# Side-chain swaps in an antibody Fv against a Dexdertvirus tail assembly chaperone

The starting design was a 236-residue antibody Fv, modelled with both chains resting on a largely helical surface of the tail assembly chaperone from Dexdertvirus. All structures and effects on binding described here were computed, not measured in a laboratory.

Target sequence (possibly one domain): MTVPYLPTTPLPELLTLVDQNTAAHVAWFYRPSLGYRPGSFIEKLIGAIANADLTNRAKLSLAFPEYVAAVTAAADYNGGLEELALIARGERR

Starting design: VH: EVQLVESGGGLVQPGRSLRLSCTASGFTFSEAIFSWVRQAPGKGLEWVAEIMSISGELHTEYAESVKGRFTISRDDSKSIVYLQMNSLRTEDTALYYCTRILYSSLTDYSYRIIIMDVWGKGTTVTVSS VL: DIQMTQSPSSVSASVGDRVTITCRASQSINIRLNWYQQKPGKAPKLLIYAASSLQSGVPSRFSGSGSGTDFTLTISSLQPEDFASYFCQQYLMLPWTFGGGTKVEME

Folding the sequences together gives this model.
Amino acid sequence: MTVPYLPTTPLPELLTLVDQNTAAHVAWFYRPSLGYRPGSFIEKLIGAIANADLTNRAKLSLAFPEYVAAVTAAADYNGGLEELALIARGERR
Amino acid sequence: EVQLVESGGGLVQPGRSLRLSCTASGFTFSEAIFSWVRQAPGKGLEWVAEIMSISGELHTEYAESVKGRFTISRDDSKSIVYLQMNSLRTEDTALYYCTRILYSSLTDYSYRIIIMDVWGKGTTVTVSS
Amino acid sequence: DIQMTQSPSSVSASVGDRVTITCRASQSINIRLNWYQQKPGKAPKLLIYAASSLQSGVPSRFSGSGSGTDFTLTISSLQPEDFASYFCQQYLMLPWTFGGGTKVEME
């Protein structure tokens, strides 16, 4: 096994942390057409979260819980990126 | 049988245009994600463009080397993916593959899986003076 | 963009040999790596996804390992049909990028 079973948090619950702007930034990072580009700091932050191991991601979530939640959704959940795109467009409940 | 068949390649002069077609069969076209990948003679693979649908809206992405010159599109009623190539350059010379991108739907697997699981045989584009 | 560096560029081997091909990503991609096989004059074919998972119909002599930045494709006992080029490909983010390829050819 090369990937542990990670999420115990259901995707909808995880996404409660994610506002429209955060969703747009993270969606853009993975597929530019799904969102809009953040400023340089946030772009680099998203990259750092995406490269982080679980320990460092936990540390980052203390300061940037919404960005860690969004990156986790995009990278680790089936359908997560697509849900971020909907949040970014104002279409998620 | 799942199949992708490319057509429309040929020899063209720099600055001209060409439209490639990719006819899909054996699977639900409307749910699929498609891309174009090219391979210059004796070279590696380069992703070119991709088209997906989210909530009935089409989203396209392009490699920087072709942005503004190439347009990917699709006609769901005919099950065809197109690549419109404008302002062709000699460096666009390659064998162009159509691919289907598959996202895993395994509900008990935590990591997202994205694969190009079906490839056509390719169609050759040669851009030469 | 994420650069994928693949080595060696070619290897000469005989049937029955163990062949090891490596791929290095310019940044961590965790396990978001696929391996493709391309025989001369043919389209690429998916062998391995998510660094180590075999695609359906792929013989068990193929295996993948690694995570983060360093990845390995191994053919445990080379067969005549395995003489081909092999490419890694990352799927962390667009643009999807491929390694430069490794040609496995008969000694």
């Amino acid at each position: 096994m090369t990937v542990p079973y990670l999420p115990t948090t259901p995707l909808p619950e995880l996404l409660t942390l994610v506002d429209q702007n955060t969703a747009a930034h993270v969606a853009w990072f993975y597929r530019p057409s799904l969102g809009y580009r953040p400023g340089s700091f946030i772009e680099k932050l998203i990259g750092a979260i995406a490269n982080a191991d679980l320990t460092n991601r936990a540390k980052l979530s203390l300061a940037f819980p919404e960005y860690v939640a969004a990156v986790t959704a995009a990278a680790d959940y089936n359908g997560g990126l697509e849900e971020l795109a909907l949040i970014a467009r104002g279409e998620r409940r | 049988e799942v199949q992708l068949v490319e057509s429309g390649g040929g020899l063209v002069q720099p600055g001209r245009s060409l439209r490639l077609s990719c006819t899909a069969s054996g699977f639900t076209f409307s749910e699929a994600i498609f891309s174009w990948v090219r391979q210059a003679p004796g070279k590696g693979l380069e992703w070119v463009a991709e088209i997906m649908s989210i909530s009935g809206e089409l989203h396209t992405e392009y490699a920087e080397s072709v942005k503004g010159r190439f347009t990917i599109s699709r006609d769901d009623s005919k099950s065809i993916v197109y690549l419109q190539m404008n302002s062709l350059r000699t460096e666009d010379t390659a064998l162009y593959y159509c691919t289907r991108i598959l996202y895993s739907s395994l509900t008990d697997y935590s990591y997202r899986i994205i694969i190009m699981d079906v490839w056509g045989k390719g169609t050759t584009v040669t851009v030469s003076s | 963009d994420i650069q994928m560096t693949q080595s060696p560029s070619s290897v000469s081997a005989s049937v029955g040999d163990r062949v090891t091909i490596t791929c290095r990503a310019s940044q961590s991609i965790n396990i978001r790596l696929n391996w493709y096989q391309q025989k001369p004059g043919k389209a690429p074919k998916l062998l391995i996804y998510a660094a180590s998972s075999l695609q359906s119909g792929v013989p068990s002599r193929f295996s993948g390992s690694g995570s983060g930045t360093d990845f390995t494709l191994t053919i445990s006992s080379l067969q005549p049909e395995d003489f081909a080029s092999y490419f890694c490909q990352q799927y962390l983010m667009l643009p999807w990028t491929f390694g430069g390829g490794t040609k496995v050819e008969m000694e």

Binder residues carry H: (heavy) or L: (light), target residues have no prefix, and numbering is sequential along each chain.

Target R31 formed a salt bridge with H:E50 and a hydrogen bond with H:Y103, while H:M52 and L:L94 lay against it. Framework residue H:E61 hydrogen-bonded to nearby S33. Further salt bridges joined H:E57 to R89 and L:R32 to D76.

## 1. L:L92I and L:L94N

Both swaps fell in CDR-L3, where L:L92 had grazed Y30 and L:L94 had rested on R31. Predicted binding dropped. The variant could not be placed reliably, but polar asparagine may be a poor substitute for leucine along the arginine's hydrocarbon stem.

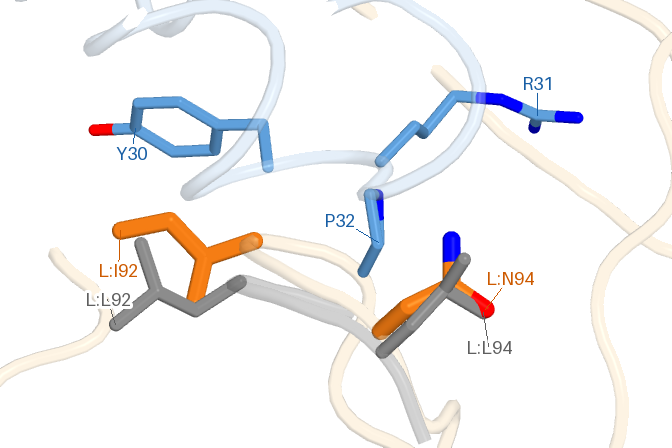
L:L94N and L:L92I, with old side chains gray, new ones orange, and target Y30, R31 and P32 blue. Dashes in these pictures mark polar contacts in a single prediction; a bond that most other predictions lack is treated as absent in the text.

## 2. H:S55V and H:Y109T

H:S55 in CDR-H2 had brushed L86, R89 and E91, while H:Y109 in CDR-H3 had no steady partner. With these swaps, binding was expected to be poorer. No dependable pose emerged to show which was responsible.

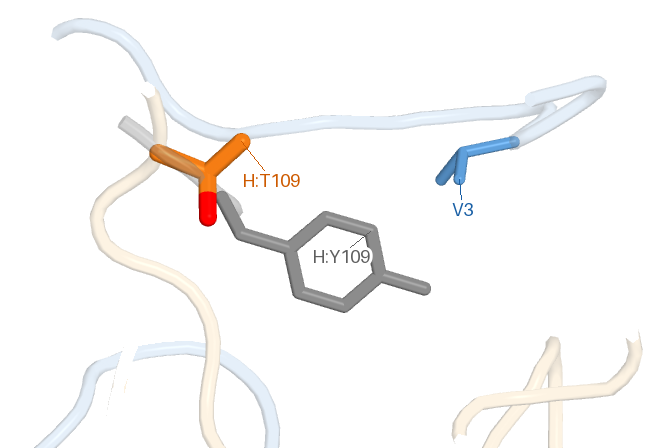
H:Y109T with target V3.

## 3. H:H59Q

This single CDR-H2 swap replaced a histidine that had lain against L34. The variant's predicted affinity decreased. Its placement was uncertain, but flexible glutamine plausibly covers the leucine less well than a flat ring does.

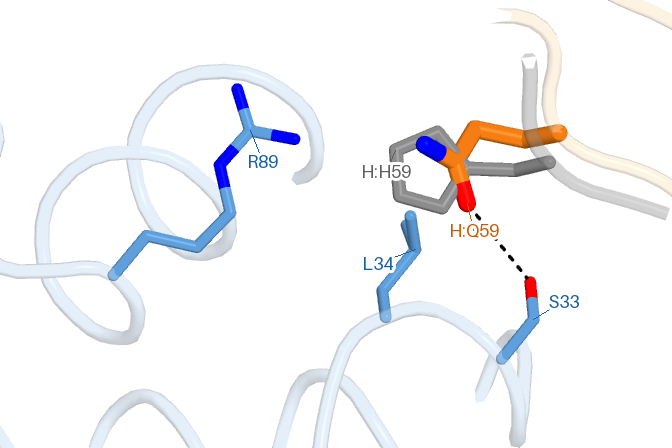
H:H59Q with target S33, L34 and R89.

## 4. H:R112W and L:Q27S

H:R112 in CDR-H3 had hydrogen-bonded to the A74 backbone, and L:Q27 in CDR-L1 to N51. Judged against the best design so far, the variant's modelled hold was looser. Its contacts were unresolved. Rigid tryptophan may fit poorly near A74, or serine may be too short to reach N51.

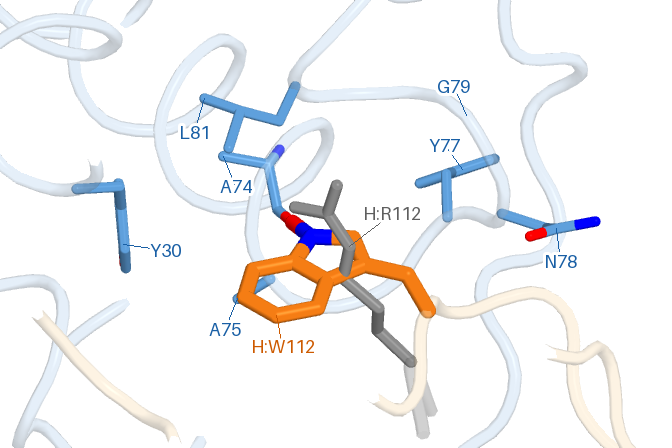
H:R112W with target residues including Y30, A74, A75 and Y77.

## 5. H:R112I and L:S28G

This round again replaced the arginine bonded to A74, along with L:S28 in CDR-L1, which had touched N51 and hydrogen-bonded to it through its own backbone. Computed binding fell, and no clear pose formed. Isoleucine's side chain cannot donate a hydrogen bond and glycine can loosen a loop, so either could have contributed.

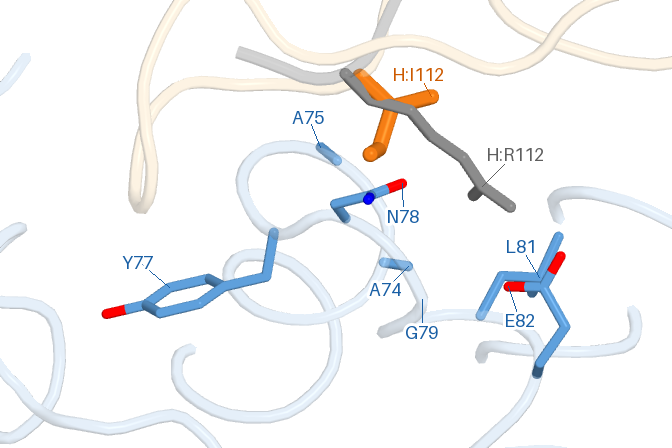
H:R112I with target residues including A74, A75 and E82.

## 6. H:Y103L and H:L106P

In CDR-H3, H:Y103 had hydrogen-bonded to R31, whereas H:L106 had no lasting contact. With both swaps made, binding was predicted to be poorer. The pose was unreliable, leaving the loss of a polar group at H:103 and proline's constraint on the loop as possible causes.

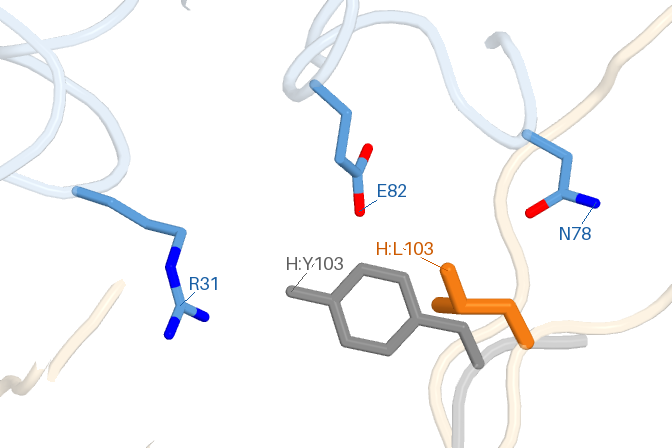
H:Y103L with target R31, N78 and E82.

## 7. H:I54L and L:I29V

H:I54 in CDR-H2 had sat against L34 and E82, while L:I29 in CDR-L1 had no consistent partner. The variant's computed affinity decreased, and its position was unsettled. Both swaps preserved hydrophobicity, suggesting that shape mattered, at the interface or within the antibody. The starting design remained the best design so far.

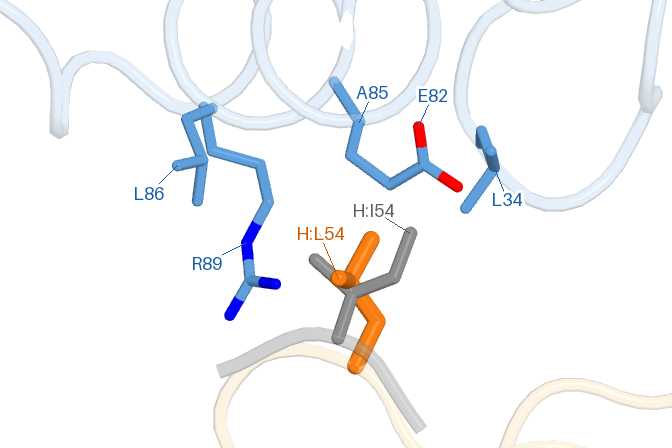
H:I54L with target L34, E82, A85, L86 and R89.

## 8. H:S110K and L:M93R

H:S110 in CDR-H3 had skimmed L6, D76 and Y77, and L:M93 in CDR-L3 had leaned on F29. Against the best design so far, the modelled hold was firmer, and both swaps were carried forward.

L:R93 still lay on F29, but added a hydrogen bond to its backbone and a salt bridge with E43. H:K110 only grazed A75 and D76. Arginine may have supplied methionine-like packing with a useful charged tip, and lysine may have complemented acidic D76, though neither swap was tested alone.

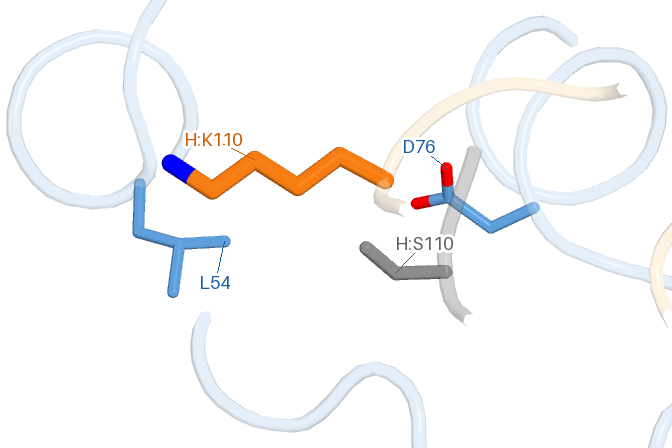
H:S110K with target L54 and D76, the previous binder superimposed on the new pose.

## 9. H:R112K

Lysine replaced H:R112, which by now rested on A75, shared a backbone hydrogen bond with it and formed a salt bridge with E82. Predicted binding rose, and the swap was kept.

H:K112 hydrogen-bonded to the A74 backbone and lay along A75, D76 and Y77, while H:S105 gained a hydrogen bond to N78. A closer fit apparently outweighed the lost salt bridge. Unlike tryptophan or isoleucine, lysine retained a positive charge on a flexible chain, with a smaller tip than arginine's.

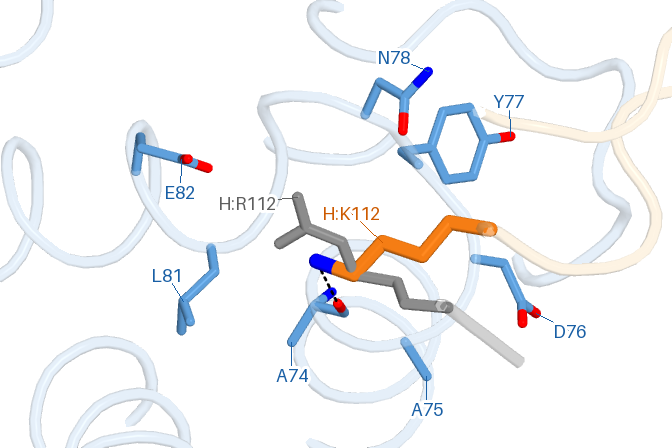
H:R112K with target A74 through N78, L81 and E82.

## 10. H:S104L and H:Y111I

In CDR-H3, the H:S104 backbone had hydrogen-bonded to N78, and H:Y111 had lightly touched D76. With these swaps, binding was expected to be comparable, and neither was retained. H:L104 had no steady contact, while H:I111 met target L6 and formed a backbone-to-backbone hydrogen bond with D76. The gains and losses may have cancelled.

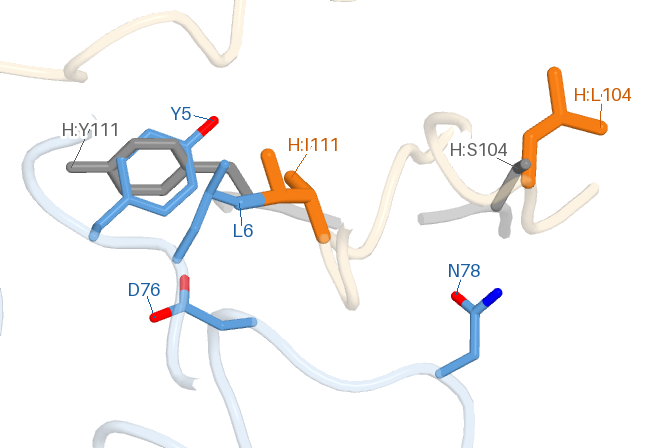
H:Y111I and H:S104L with target Y5, L6, D76 and N78.

## 11. H:E50W and H:H59Q

These CDR-H2 swaps replaced the glutamate paired with R31 and the histidine against L34. Predicted affinity decreased sharply, no trustworthy pose emerged, and both were discarded. H:H59Q alone had produced a milder decline in an earlier design, suggesting an added cost from exchanging the salt bridge for a bulky neutral ring.

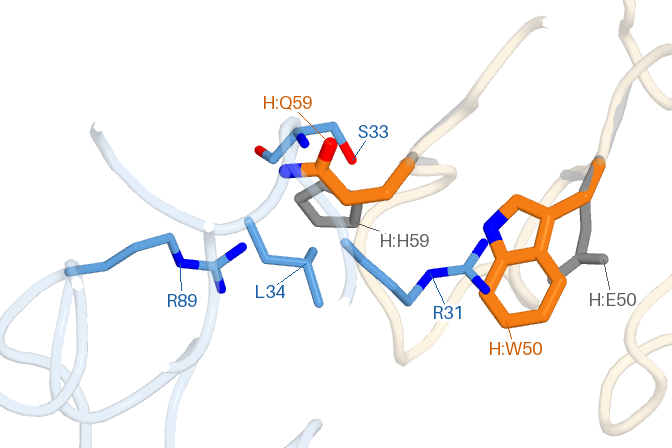
H:H59Q and H:E50W with target R31, S33, L34 and R89, the variant superimposed on the earlier design's pose.

## 12. H:S55F

Phenylalanine replaced a CDR-H2 serine that had just reached L86 and R89. Compared with the best design so far, the modelled hold was looser, so serine stayed. The ring settled against E82 and L86, but H:K112 lost its packing on D76. Added bulk may have shifted the binder at the expense of CDR-H3.

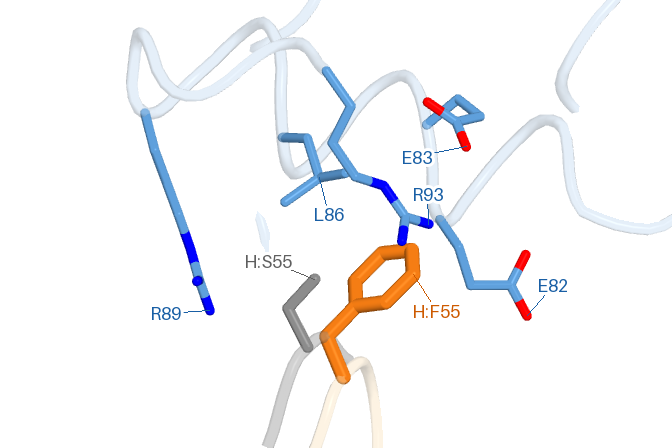
H:S55F with target E82, E83, L86, R89 and R93.

## 13. H:Y103S and H:S104G

By this round H:Y103 only brushed R31, N78 and E82, while the H:S104 backbone hydrogen-bonded to N78. Given both swaps, computed binding rose, and they were carried forward.

H:S103 hydrogen-bonded to N78, whereas H:G104 merely grazed it and H:S105 lost its bond there. R89 gained a hydrogen bond from the H:I54 backbone and packing from H:E57. A small polar residue beside flexible glycine may have let both heavy-chain loops seat better, although the swaps' separate effects were unknown.

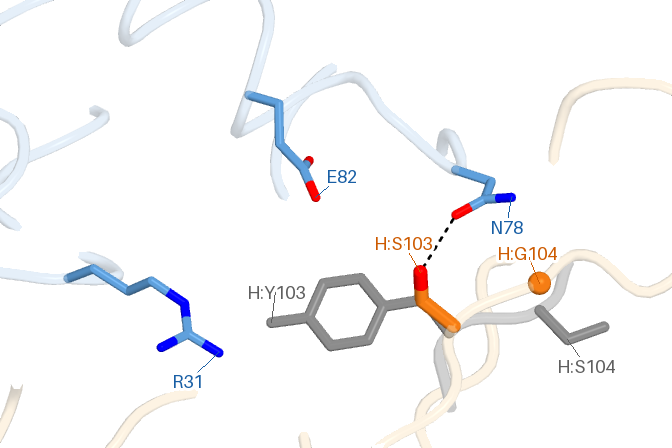
H:Y103S and H:S104G with target R31, N78 and E82.

## 14. H:L102S and H:S105I

In CDR-H3, H:L102 had no stable target contact and H:S105 had skimmed N78. With these swaps, binding was predicted to be poorer, and they were dropped.

H:S102 remained without a partner, H:I105 pressed against N78, and the L:S28 backbone regained its bond to N51, but H:Y109 came away from Y77. That loss may have outweighed the gains, or leucine may have supported the loop internally.

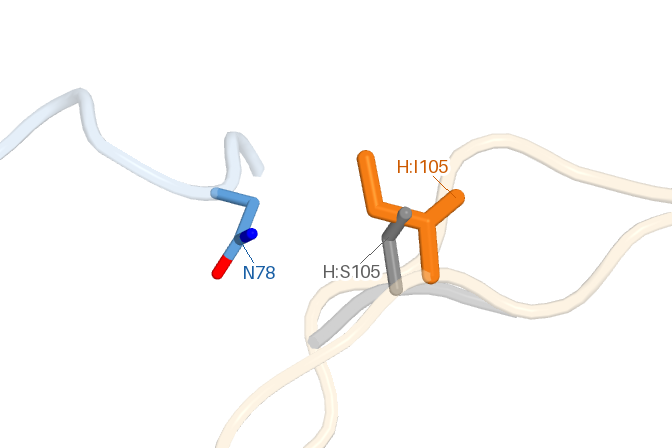
H:S105I with target N78.

## 15. H:E57V and H:T107E

H:E57 in CDR-H2 had lain against R89 and formed a salt bridge with it, while H:T107 in CDR-H3 had no regular contact. Predicted affinity was roughly maintained, and neither swap was adopted. H:V57 still rested on R89, H:E107 found no partner, and H:Y109 gained contact with P10. The salt bridge may have been dispensable, or its loss offset.

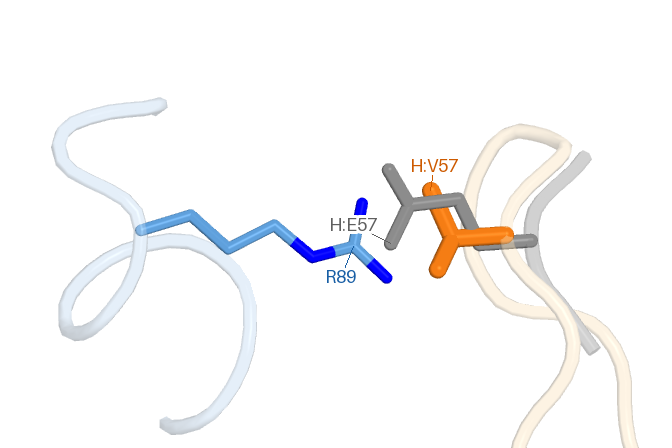
H:E57V with target R89.

## What the predictions favor

The best design overall came from round 13 and carried H:Y103S, H:S104G, H:S110K, H:R112K and L:M93R. It was predicted to bind far better than the starting design, with moderate confidence in its interface.

Final design: VH: EVQLVESGGGLVQPGRSLRLSCTASGFTFSEAIFSWVRQAPGKGLEWVAEIMSISGELHTEYAESVKGRFTISRDDSKSIVYLQMNSLRTEDTALYYCTRILSGSLTDYKYKIIIMDVWGKGTTVTVSS VL: DIQMTQSPSSVSASVGDRVTITCRASQSINIRLNWYQQKPGKAPKLLIYAASSLQSGVPSRFSGSGSGTDFTLTISSLQPEDFASYFCQQYLRLPWTFGGGTKVEME

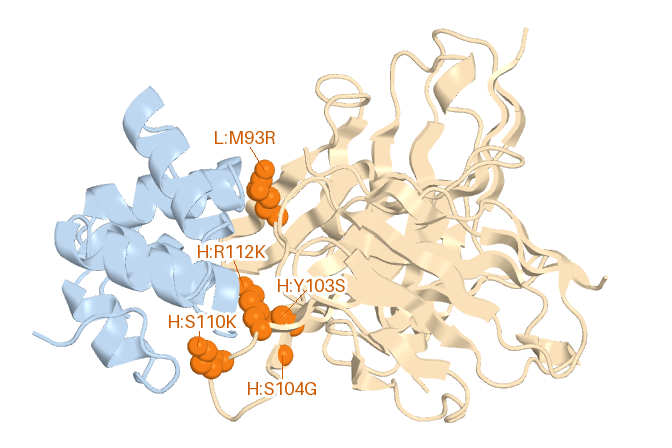
The whole final complex, with the target pale blue, the binder pale orange and side chains changed from the start as orange spheres.

The predictions favor a binder that surrounds target R31 through L34: acidic H:E50 and hydrophobic H:M52 and L:L94 at R31, polar H:E61 at S33, and branched H:I54 and the H:H59 ring at L34. Along A74 through N78 they favor flexible, positive side chains, most clearly lysine at H:112, accompanied by H:K110 and L:R32 at D76. Arginine at L:93, which finally lay on F29 and Y30, and small residues at H:103 and H:104 beside N78 were supported only by paired swaps.

They disfavor glutamine at H:59 and bulk at H:55. Paired swaps also caution against removing the H:E50 charge or placing hydrophobic residues at H:112, whereas the H:E57 charge appeared more negotiable. Extra hydrophobic contact is best avoided where it pulls CDR-H3 away from D76 or Y77.